# Substitutions in an antibody Fv against a Cryobacterium LuxR family regulator

A lone tyrosine marks this site on the target, a LuxR family transcriptional regulator from Cryobacterium. It sits on a helical face shared with two alanines, a lysine, a histidine and an arginine, with more arginines nearby.

Target sequence: MDVLTEREIEVLRSVAHGCSTAEIAAGLFISYAATKTHVRLLLTKLSARDRAQLVVLAFENSNVSPETPDARRHS

Starting Fv: VH: QVKLQQSGAEFVKAGASVKLSCKTSGYSISEQDIHWVKQSPGQGLEWIGEIDNYEDIINYNQKFKGKATLTVDKSSSTAYMHLNSLTSEDSAVYYCTSVVGTIDSWGQGTTVTVSS VL: DIELTQSPLSLPVSLGDQASISCTSSQSLVDRDGNLFLHWYLQKPGQSPKLLIYTASNRESGVPDRFSGSGSGTDFTLKISRVEAADLGIYFCSQDMEDPLTFGGGTKLEIK

Predicted starting complex, target first:
Amino acid sequence: MDVLTEREIEVLRSVAHGCSTAEIAAGLFISYAATKTHVRLLLTKLSARDRAQLVVLAFENSNVSPETPDARRHS
Amino acid sequence: QVKLQQSGAEFVKAGASVKLSCKTSGYSISEQDIHWVKQSPGQGLEWIGEIDNYEDIINYNQKFKGKATLTVDKSSSTAYMHLNSLTSEDSAVYYCTSVVGTIDSWGQGTTVTVSS
Amino acid sequence: DIELTQSPLSLPVSLGDQASISCTSSQSLVDRDGNLFLHWYLQKPGQSPKLLIYTASNRESGVPDRFSGSGSGTDFTLKISRVEAADLGIYFCSQDMEDPLTFGGGTKLEIK
């Protein structure tokens, strides 16, 4: 993700870990609305249609922690 | 494409309540972040709040807490806004809007006219 | 609440003119990473508002390149080169940096 800022990478990783918008907002100390704008900017920058595509791109470009909330990762 | 069809004009007396509807189509309402915006005479716009159906979260502008209640009926793909204790200051056009990914859509607006 | 002040309130133009609309925020709309939380909407006569520019300078899909947004911090500008009849209406800036979301008072672009 060489083109992404540190904040954009943090948001992308949080989305890939299954964090809700509210959880991302709380973790980054920004508003719910600002978090939505960050997600929209990521969708545009990465040419993704939705959050599901962001998750795919995060896994393709980085290794996501095994502790990520995902049923398949805990089985 | 998300489409939003709002309910018809309301002519109500001060002190009454009204329930406005916003029927969506094109995408599942469960994917939509639905906002409500008030446009007062003379063009002022105020954000009332949102129901984010993907996150199951409702956020209100504090100014409208106690005035507005946002709900959704997912089976009919319809969002609602209930306005209570109406005064002439509530006379306005009310819009619903929807955000799905990068798609922004606005309904046609519902005019509410409150008489004394 | 973050207040947005637009100038001018009314902007009479001839078709083909350049137009410039200002939006000033009571607080900075730039985060630590340089992201801008200022957006522009156009409400044409008899229509609902439609998103025109997001994050100060990014045009929404289908918006002509004669529309350009700029600015940072508290001062933002929307410019329209060669105004067309389809550009007439009321322009609003909005911010989503902090809750509640807020809008500017509007600038009416109209024929002189």

All structures and outcomes here are model predictions, and none has been checked by experiment. Binder residues are marked heavy or light and numbered sequentially along each chain. Each round started from the best design so far, called the template.

## Round 1: light Phe37Trp and Thr55Ser

Here's what light Phe37Trp and Thr55Ser did: they lowered predicted affinity. Light Phe37 in CDR-L1 had rested against target Ala34, Thr37 and His38, and light Thr55 in CDR-L2 against target Leu41. The variant could not be placed reliably, so the cause was unclear.

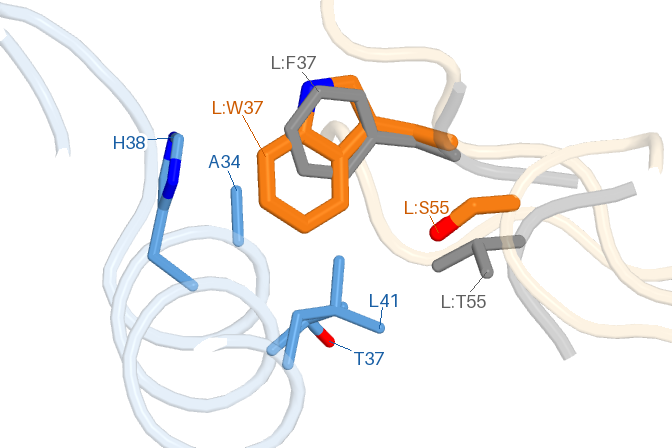
Light Phe37Trp and Thr55Ser beside target Ala34, Thr37, His38 and Leu41, with old side chains gray, new ones orange and target residues blue. Dashes in these pictures mark polar contacts in a single prediction; some don't hold up in repeat predictions, and the text doesn't count them.

## Round 2: light Phe37Ser and Leu101Met

The light Phe37Ser and Leu101Met variant was predicted to bind worse, and its position on the target was uncertain. Light Leu101 in CDR-L3 had only grazed target Ala33. Losing the light Phe37 ring was a plausible cost, though neither change was tested alone.

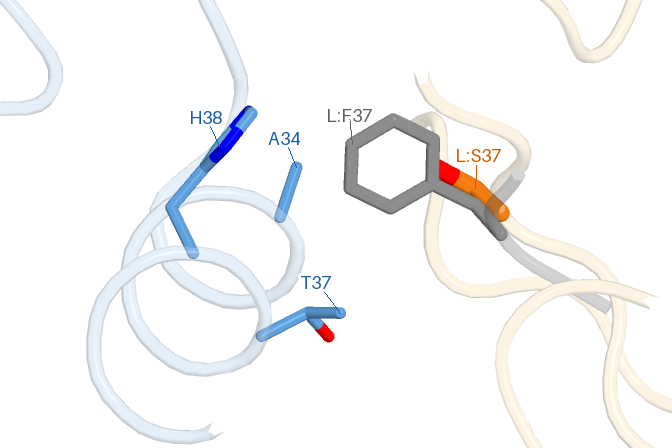
Light Phe37Ser beside target Ala34, Thr37 and His38.

## Round 3: light Asp31Glu

For light Asp31Glu, predicted binding was higher, and this became the template. The longer CDR-L1 acid kept the salt bridge to target Arg7 but lost the hydrogen bond to target His38. Light Asp33 also lost its bridge to that arginine, and heavy Thr102 its packing on target Arg40. These contacts did not explain the gain.

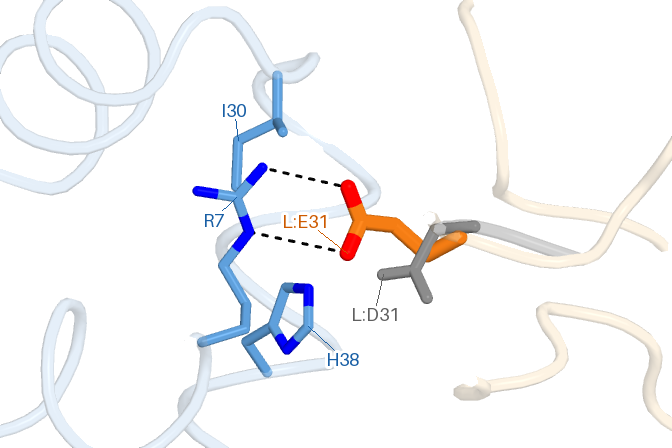
Light Asp31Glu with target Arg7, Ile30 and His38.

## Round 4: heavy Glu55Arg

For modelled binding, heavy Glu55Arg was strongly detrimental. This CDR-H2 glutamate had nestled against target Ser20 and Thr21, hydrogen-bonded to the latter's backbone and side chain, and paired with target Arg51. No dependable complex emerged, but the substitution probably replaced that attraction with repulsion.

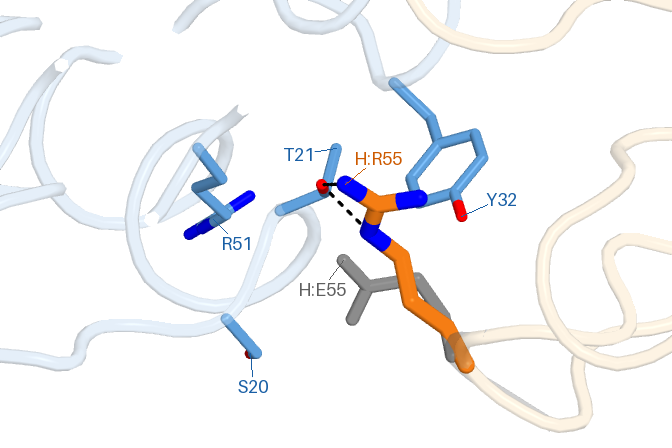
Heavy Glu55Arg among target Ser20, Thr21, Tyr32 and Arg51.

## Round 5: light Phe37His and Asp99Gly

Light Phe37His with Asp99Gly was expected to lower affinity. The histidine still met target Ala34 and Thr37, but no longer His38. Glycine in CDR-L3 gave up faint contact with target Tyr32 and Ala33, and heavy Asp104 lost a salt bridge to target Arg40. Phenylalanine may fit this helical patch better than larger, smaller or more polar residues, although every replacement came with a second substitution.

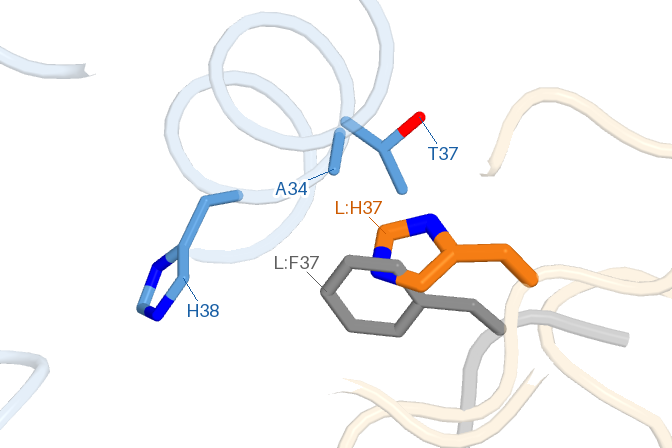
Light Phe37His beside target Ala34, Thr37 and His38.

## Round 6: heavy Tyr54Asp and light Asp99Gln

Together, heavy Tyr54Asp and light Asp99Gln lowered computed affinity. In CDR-H2, ring packing on target Arg51 became a salt bridge, while the glutamine still only brushed target Tyr32 and Ala33. Heavy Val99 gained packing on target Arg40, but heavy Asp33 stopped packing on target Lys36, and target Tyr32 lost a hydrogen bond from heavy Asp52 and packing from heavy Ile57. The new charge pair apparently did not repay what was given up.

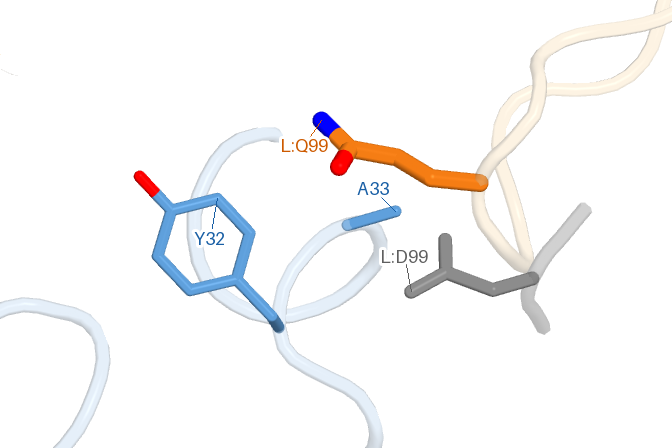
Light Asp99Gln near target Tyr32 and Ala33.

## Round 7: heavy Glu31Asn and light Asp99Phe

The heavy Glu31Asn and light Asp99Phe variant was predicted to bind better, and both were kept. The CDR-H1 asparagine packed against target Asp50, where glutamate had made no lasting contact. The phenylalanine settled onto target Tyr32 and Ala33. Removing an acid near an acid and covering a largely nonpolar patch could both have helped.

Heavy Asp33 gained a salt bridge to target Arg40, heavy Val99 packed on that arginine, and the heavy Thr102 backbone bonded to target Thr44. The target Lys36 and Tyr32 contacts lost in round 6 vanished here too, so they seemed dispensable.

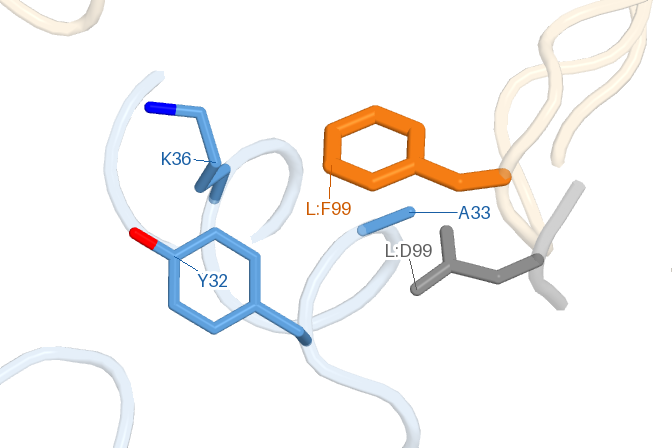
Light Asp99Phe with target Tyr32, Ala33 and Lys36.

## Round 8: heavy Val99Tyr

For heavy Val99Tyr, predicted binding was about steady, and the template kept valine. Both CDR-H3 side chains lay against target Arg40. Heavy Tyr27 gained packing on target Arg49 and heavy Gly101 a backbone hydrogen bond to target Arg40, perhaps offset by heavy Asp33 losing its bridge to the latter.

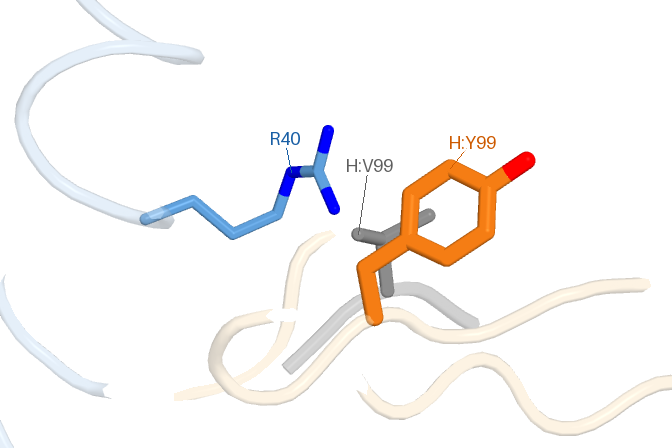
Heavy Val99Tyr beside target Arg40.

## Round 9: heavy Asp33Pro and Glu55Leu, light Asp96Trp

Heavy Asp33Pro and Glu55Leu with light Asp96Trp were highly detrimental to predicted binding. Heavy Asp33 had paired with target Lys36 and Arg40, heavy Glu55 with target Arg51, and light Asp96 with target Arg40. The variant had no reliable placement, plausibly because these basic residues lost acidic partners.

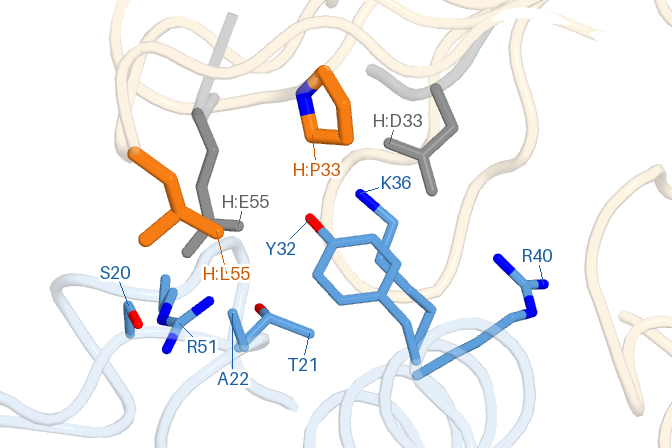
Heavy Glu55Leu and Asp33Pro with target residues including Thr21, Lys36, Arg40 and Arg51.

## Round 10: heavy Glu50Trp

Heavy Glu50Trp was expected to lower affinity. It exchanged a CDR-H2 salt bridge to target Lys36 for packing on target Tyr32 and Lys36. Heavy Glu55 and Ile57 also gained contact with that tyrosine, which suggested that pairing the lysine's charge mattered more than added surface.

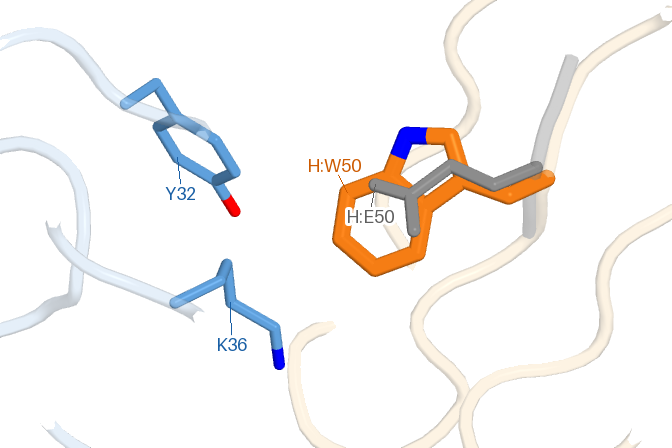
Heavy Glu50Trp beside target Tyr32 and Lys36.

## Round 11: heavy Glu50Arg and Glu55Gln, light Asp96Ser

Combining heavy Glu50Arg and Glu55Gln with light Asp96Ser sharply lowered predicted affinity. Acids facing target Lys36, Arg51 and Arg40 all disappeared, and the first became a positive charge. Lost charge complementarity was a likely cause, though there was no trustworthy structure to inspect.

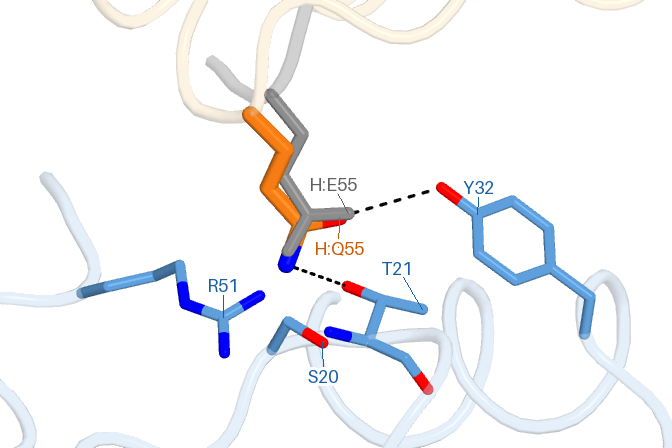
Heavy Glu55Gln among target Ser20, Thr21, Tyr32 and Arg51.

## Round 12: heavy Ile57Val and Val99Tyr, light Arg32Ser

The variant with heavy Ile57Val, heavy Val99Tyr and light Arg32Ser was predicted to bind better, and all three entered the template. Heavy Val57 skimmed target Tyr32 as isoleucine had, and heavy Tyr99 maintained packing on target Arg40. The CDR-L1 serine removed a positive charge close to target Arg7. Heavy Glu50 added packing on target Lys36, and light Asp96 a backbone hydrogen bond to target Thr37.

Relief of repulsion was a reasonable explanation, especially as heavy Val99Tyr alone had been neutral, but light Arg32Ser was never isolated.

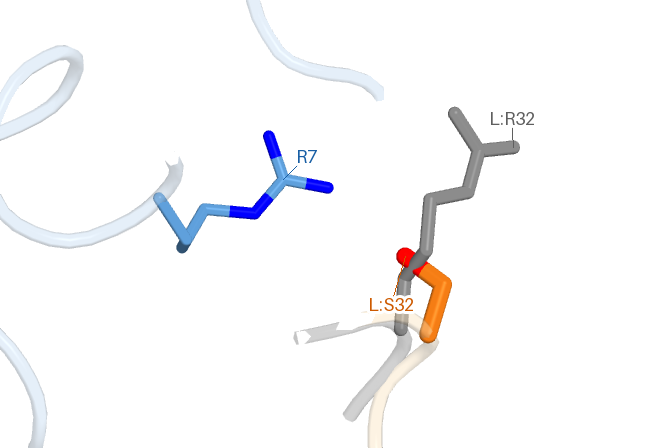
Light Arg32Ser near target Arg7.

## Round 13: light Ser32Asn and Tyr54Lys

For light Ser32Asn with Tyr54Lys, computed binding was much lower, with no convincing bound arrangement. Light Ser32 had only grazed target Arg7, and light Tyr54, a framework residue, target Leu41. Such faint contacts did not explain the drop, although adding lysine against a basic site may have hurt.

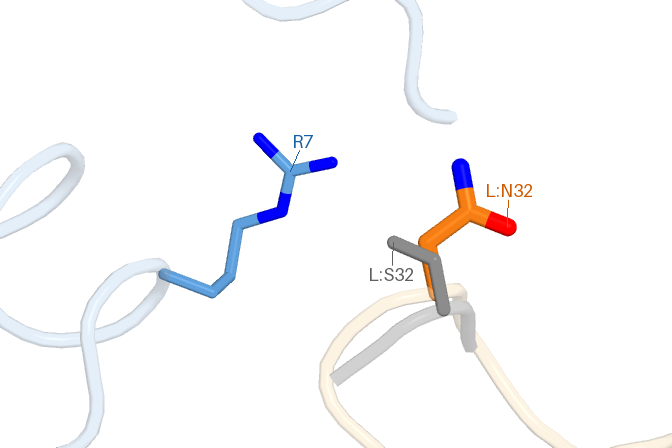
Light Ser32Asn near target Arg7, with the variant overlaid on the template's pose.

## Round 14: heavy Glu55Asp and Thr102Arg, light Asn35Tyr

Heavy Glu55Asp and Thr102Arg with light Asn35Tyr were severely detrimental to modelled binding. The shorter acid still bonded to target Thr21 and Arg51, but lost its packing and its hold on the threonine's backbone. The CDR-H3 arginine gave up hydrogen bonds and packing at target Thr44 and merely brushed target Leu41.

Light Tyr35 spread over target Thr37, His38 and Leu41, where asparagine had met only the histidine. That wider contact evidently could not compensate, and either heavy substitution could have been costly.

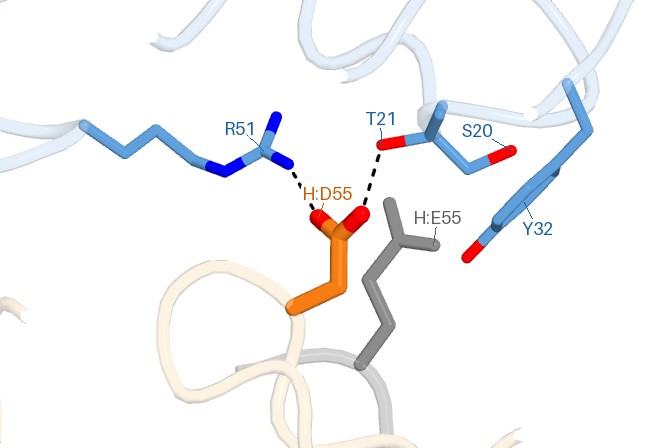
Heavy Glu55Asp among target Ser20, Thr21, Tyr32 and Arg51.

## Round 15: heavy Glu55Lys and light Phe99Tyr

Heavy Glu55Lys with light Phe99Tyr was expected to lower affinity greatly, and the complex could not be modelled with confidence. Reversing the charge opposite target Arg51 echoed round 4. Any effect of the added hydroxyl near target Tyr32 and Ala33 could not be separated out.

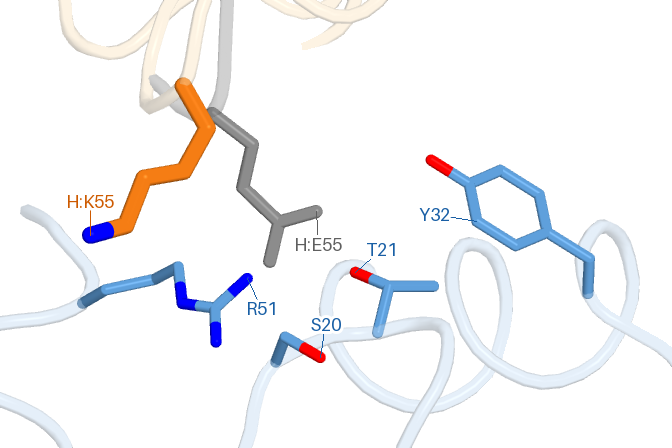
Heavy Glu55Lys overlaid on the template's pose, among target Ser20, Thr21, Tyr32 and Arg51.

## Round 16: light Met97Leu

Light Met97Leu left predicted affinity essentially unchanged and was not kept. This CDR-L3 position retained its backbone hydrogen bond to target Ser31 but lost one to target Ala34. Heavy Tyr99 packing on target Arg40 and the light Asp96 backbone bond to target Thr37 also lapsed. A position working through its backbone may simply tolerate a similar side chain.

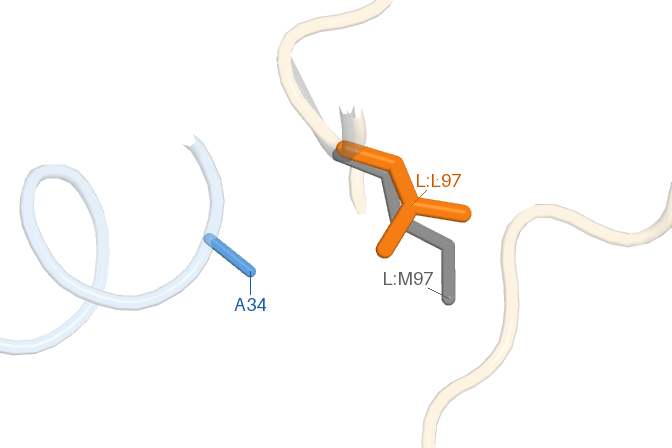
Light Met97Leu beside target Ala34.

## Round 17: light Asn35Thr and Leu101Ile

The light Asn35Thr and Leu101Ile variant was predicted to bind better and became the template. Threonine leaned on target His38 as asparagine had, and neither residue at light 101 held a steady target contact. Light Glu31 gained packing on target Ile30, while hydrogen bonds from light Asp33 to target Thr5 and from the light Asp96 backbone to target Thr37 disappeared. The contacts gave no clear reason for the improvement.

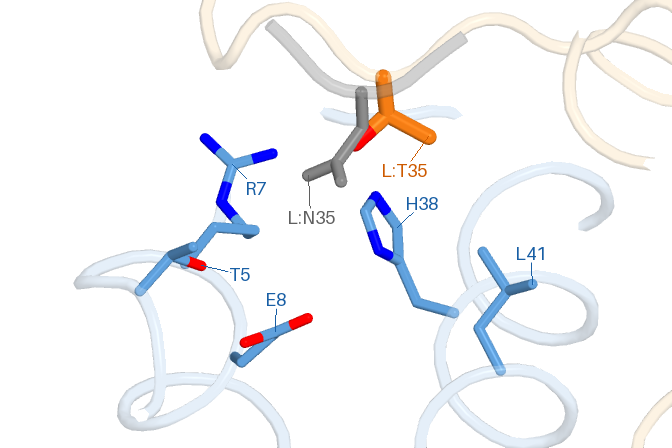
Light Asn35Thr with target Thr5, Arg7, Glu8, His38 and Leu41.

## Round 18: light Phe99Val

For light Phe99Val, predicted binding was far lower. The ring had covered target Tyr32 and Ala33, whereas valine scarcely reached the alanine. Heavy Glu50 also lost packing on target Lys36, and light Asp96 on target Thr37. Hydrophobicity alone seemed insufficient without the ring's reach.

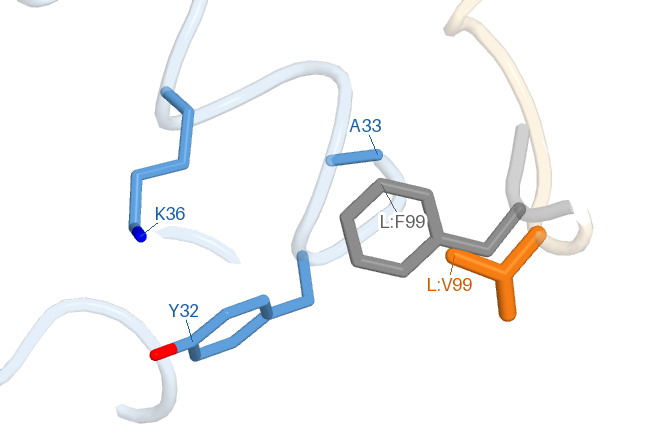
Light Phe99Val with target Tyr32, Ala33 and Lys36.

## The resulting design

The best design came from round 17 and was predicted to bind far better than the start, with a confidently modelled interface. It carried heavy Glu31Asn, Ile57Val and Val99Tyr, plus light Asp31Glu, Arg32Ser, Asn35Thr, Asp99Phe and Leu101Ile.

Final Fv: VH: QVKLQQSGAEFVKAGASVKLSCKTSGYSISNQDIHWVKQSPGQGLEWIGEIDNYEDVINYNQKFKGKATLTVDKSSSTAYMHLNSLTSEDSAVYYCTSYVGTIDSWGQGTTVTVSS VL: DIELTQSPLSLPVSLGDQASISCTSSQSLVESDGTLFLHWYLQKPGQSPKLLIYTASNRESGVPDRFSGSGSGTDFTLKISRVEAADLGIYFCSQDMEFPITFGGGTKLEIK

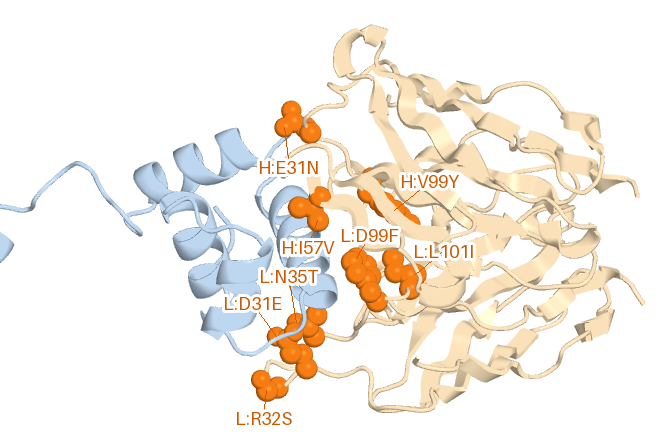
The whole final complex, with the target pale blue, the binder pale orange and side chains that differ from the start as orange spheres.

## What this target wants

The predictions favored acids opposite the target's basic residues: heavy Asp33, Glu50 and Asp52 around target Lys36, light Asp96 at target Arg40, and glutamate rather than aspartate at light 31, facing target Arg7. Heavy Glu55 had both the charge and the length to engage target Ser20, Thr21 and Arg51. Every variant replacing it fared far worse, though only arginine was tried alone.

They also favored phenylalanine at light 99, over target Tyr32 and Ala33, and less certainly at light 37, over target Ala34, Thr37 and His38. Heavy Tyr54 added packing on target Arg51, and heavy Thr102 hydrogen bonds to target Thr44. The predictions argued against placing positive charges near this site, trading a paired acid for bulk, or shrinking the ring that met the target's tyrosine.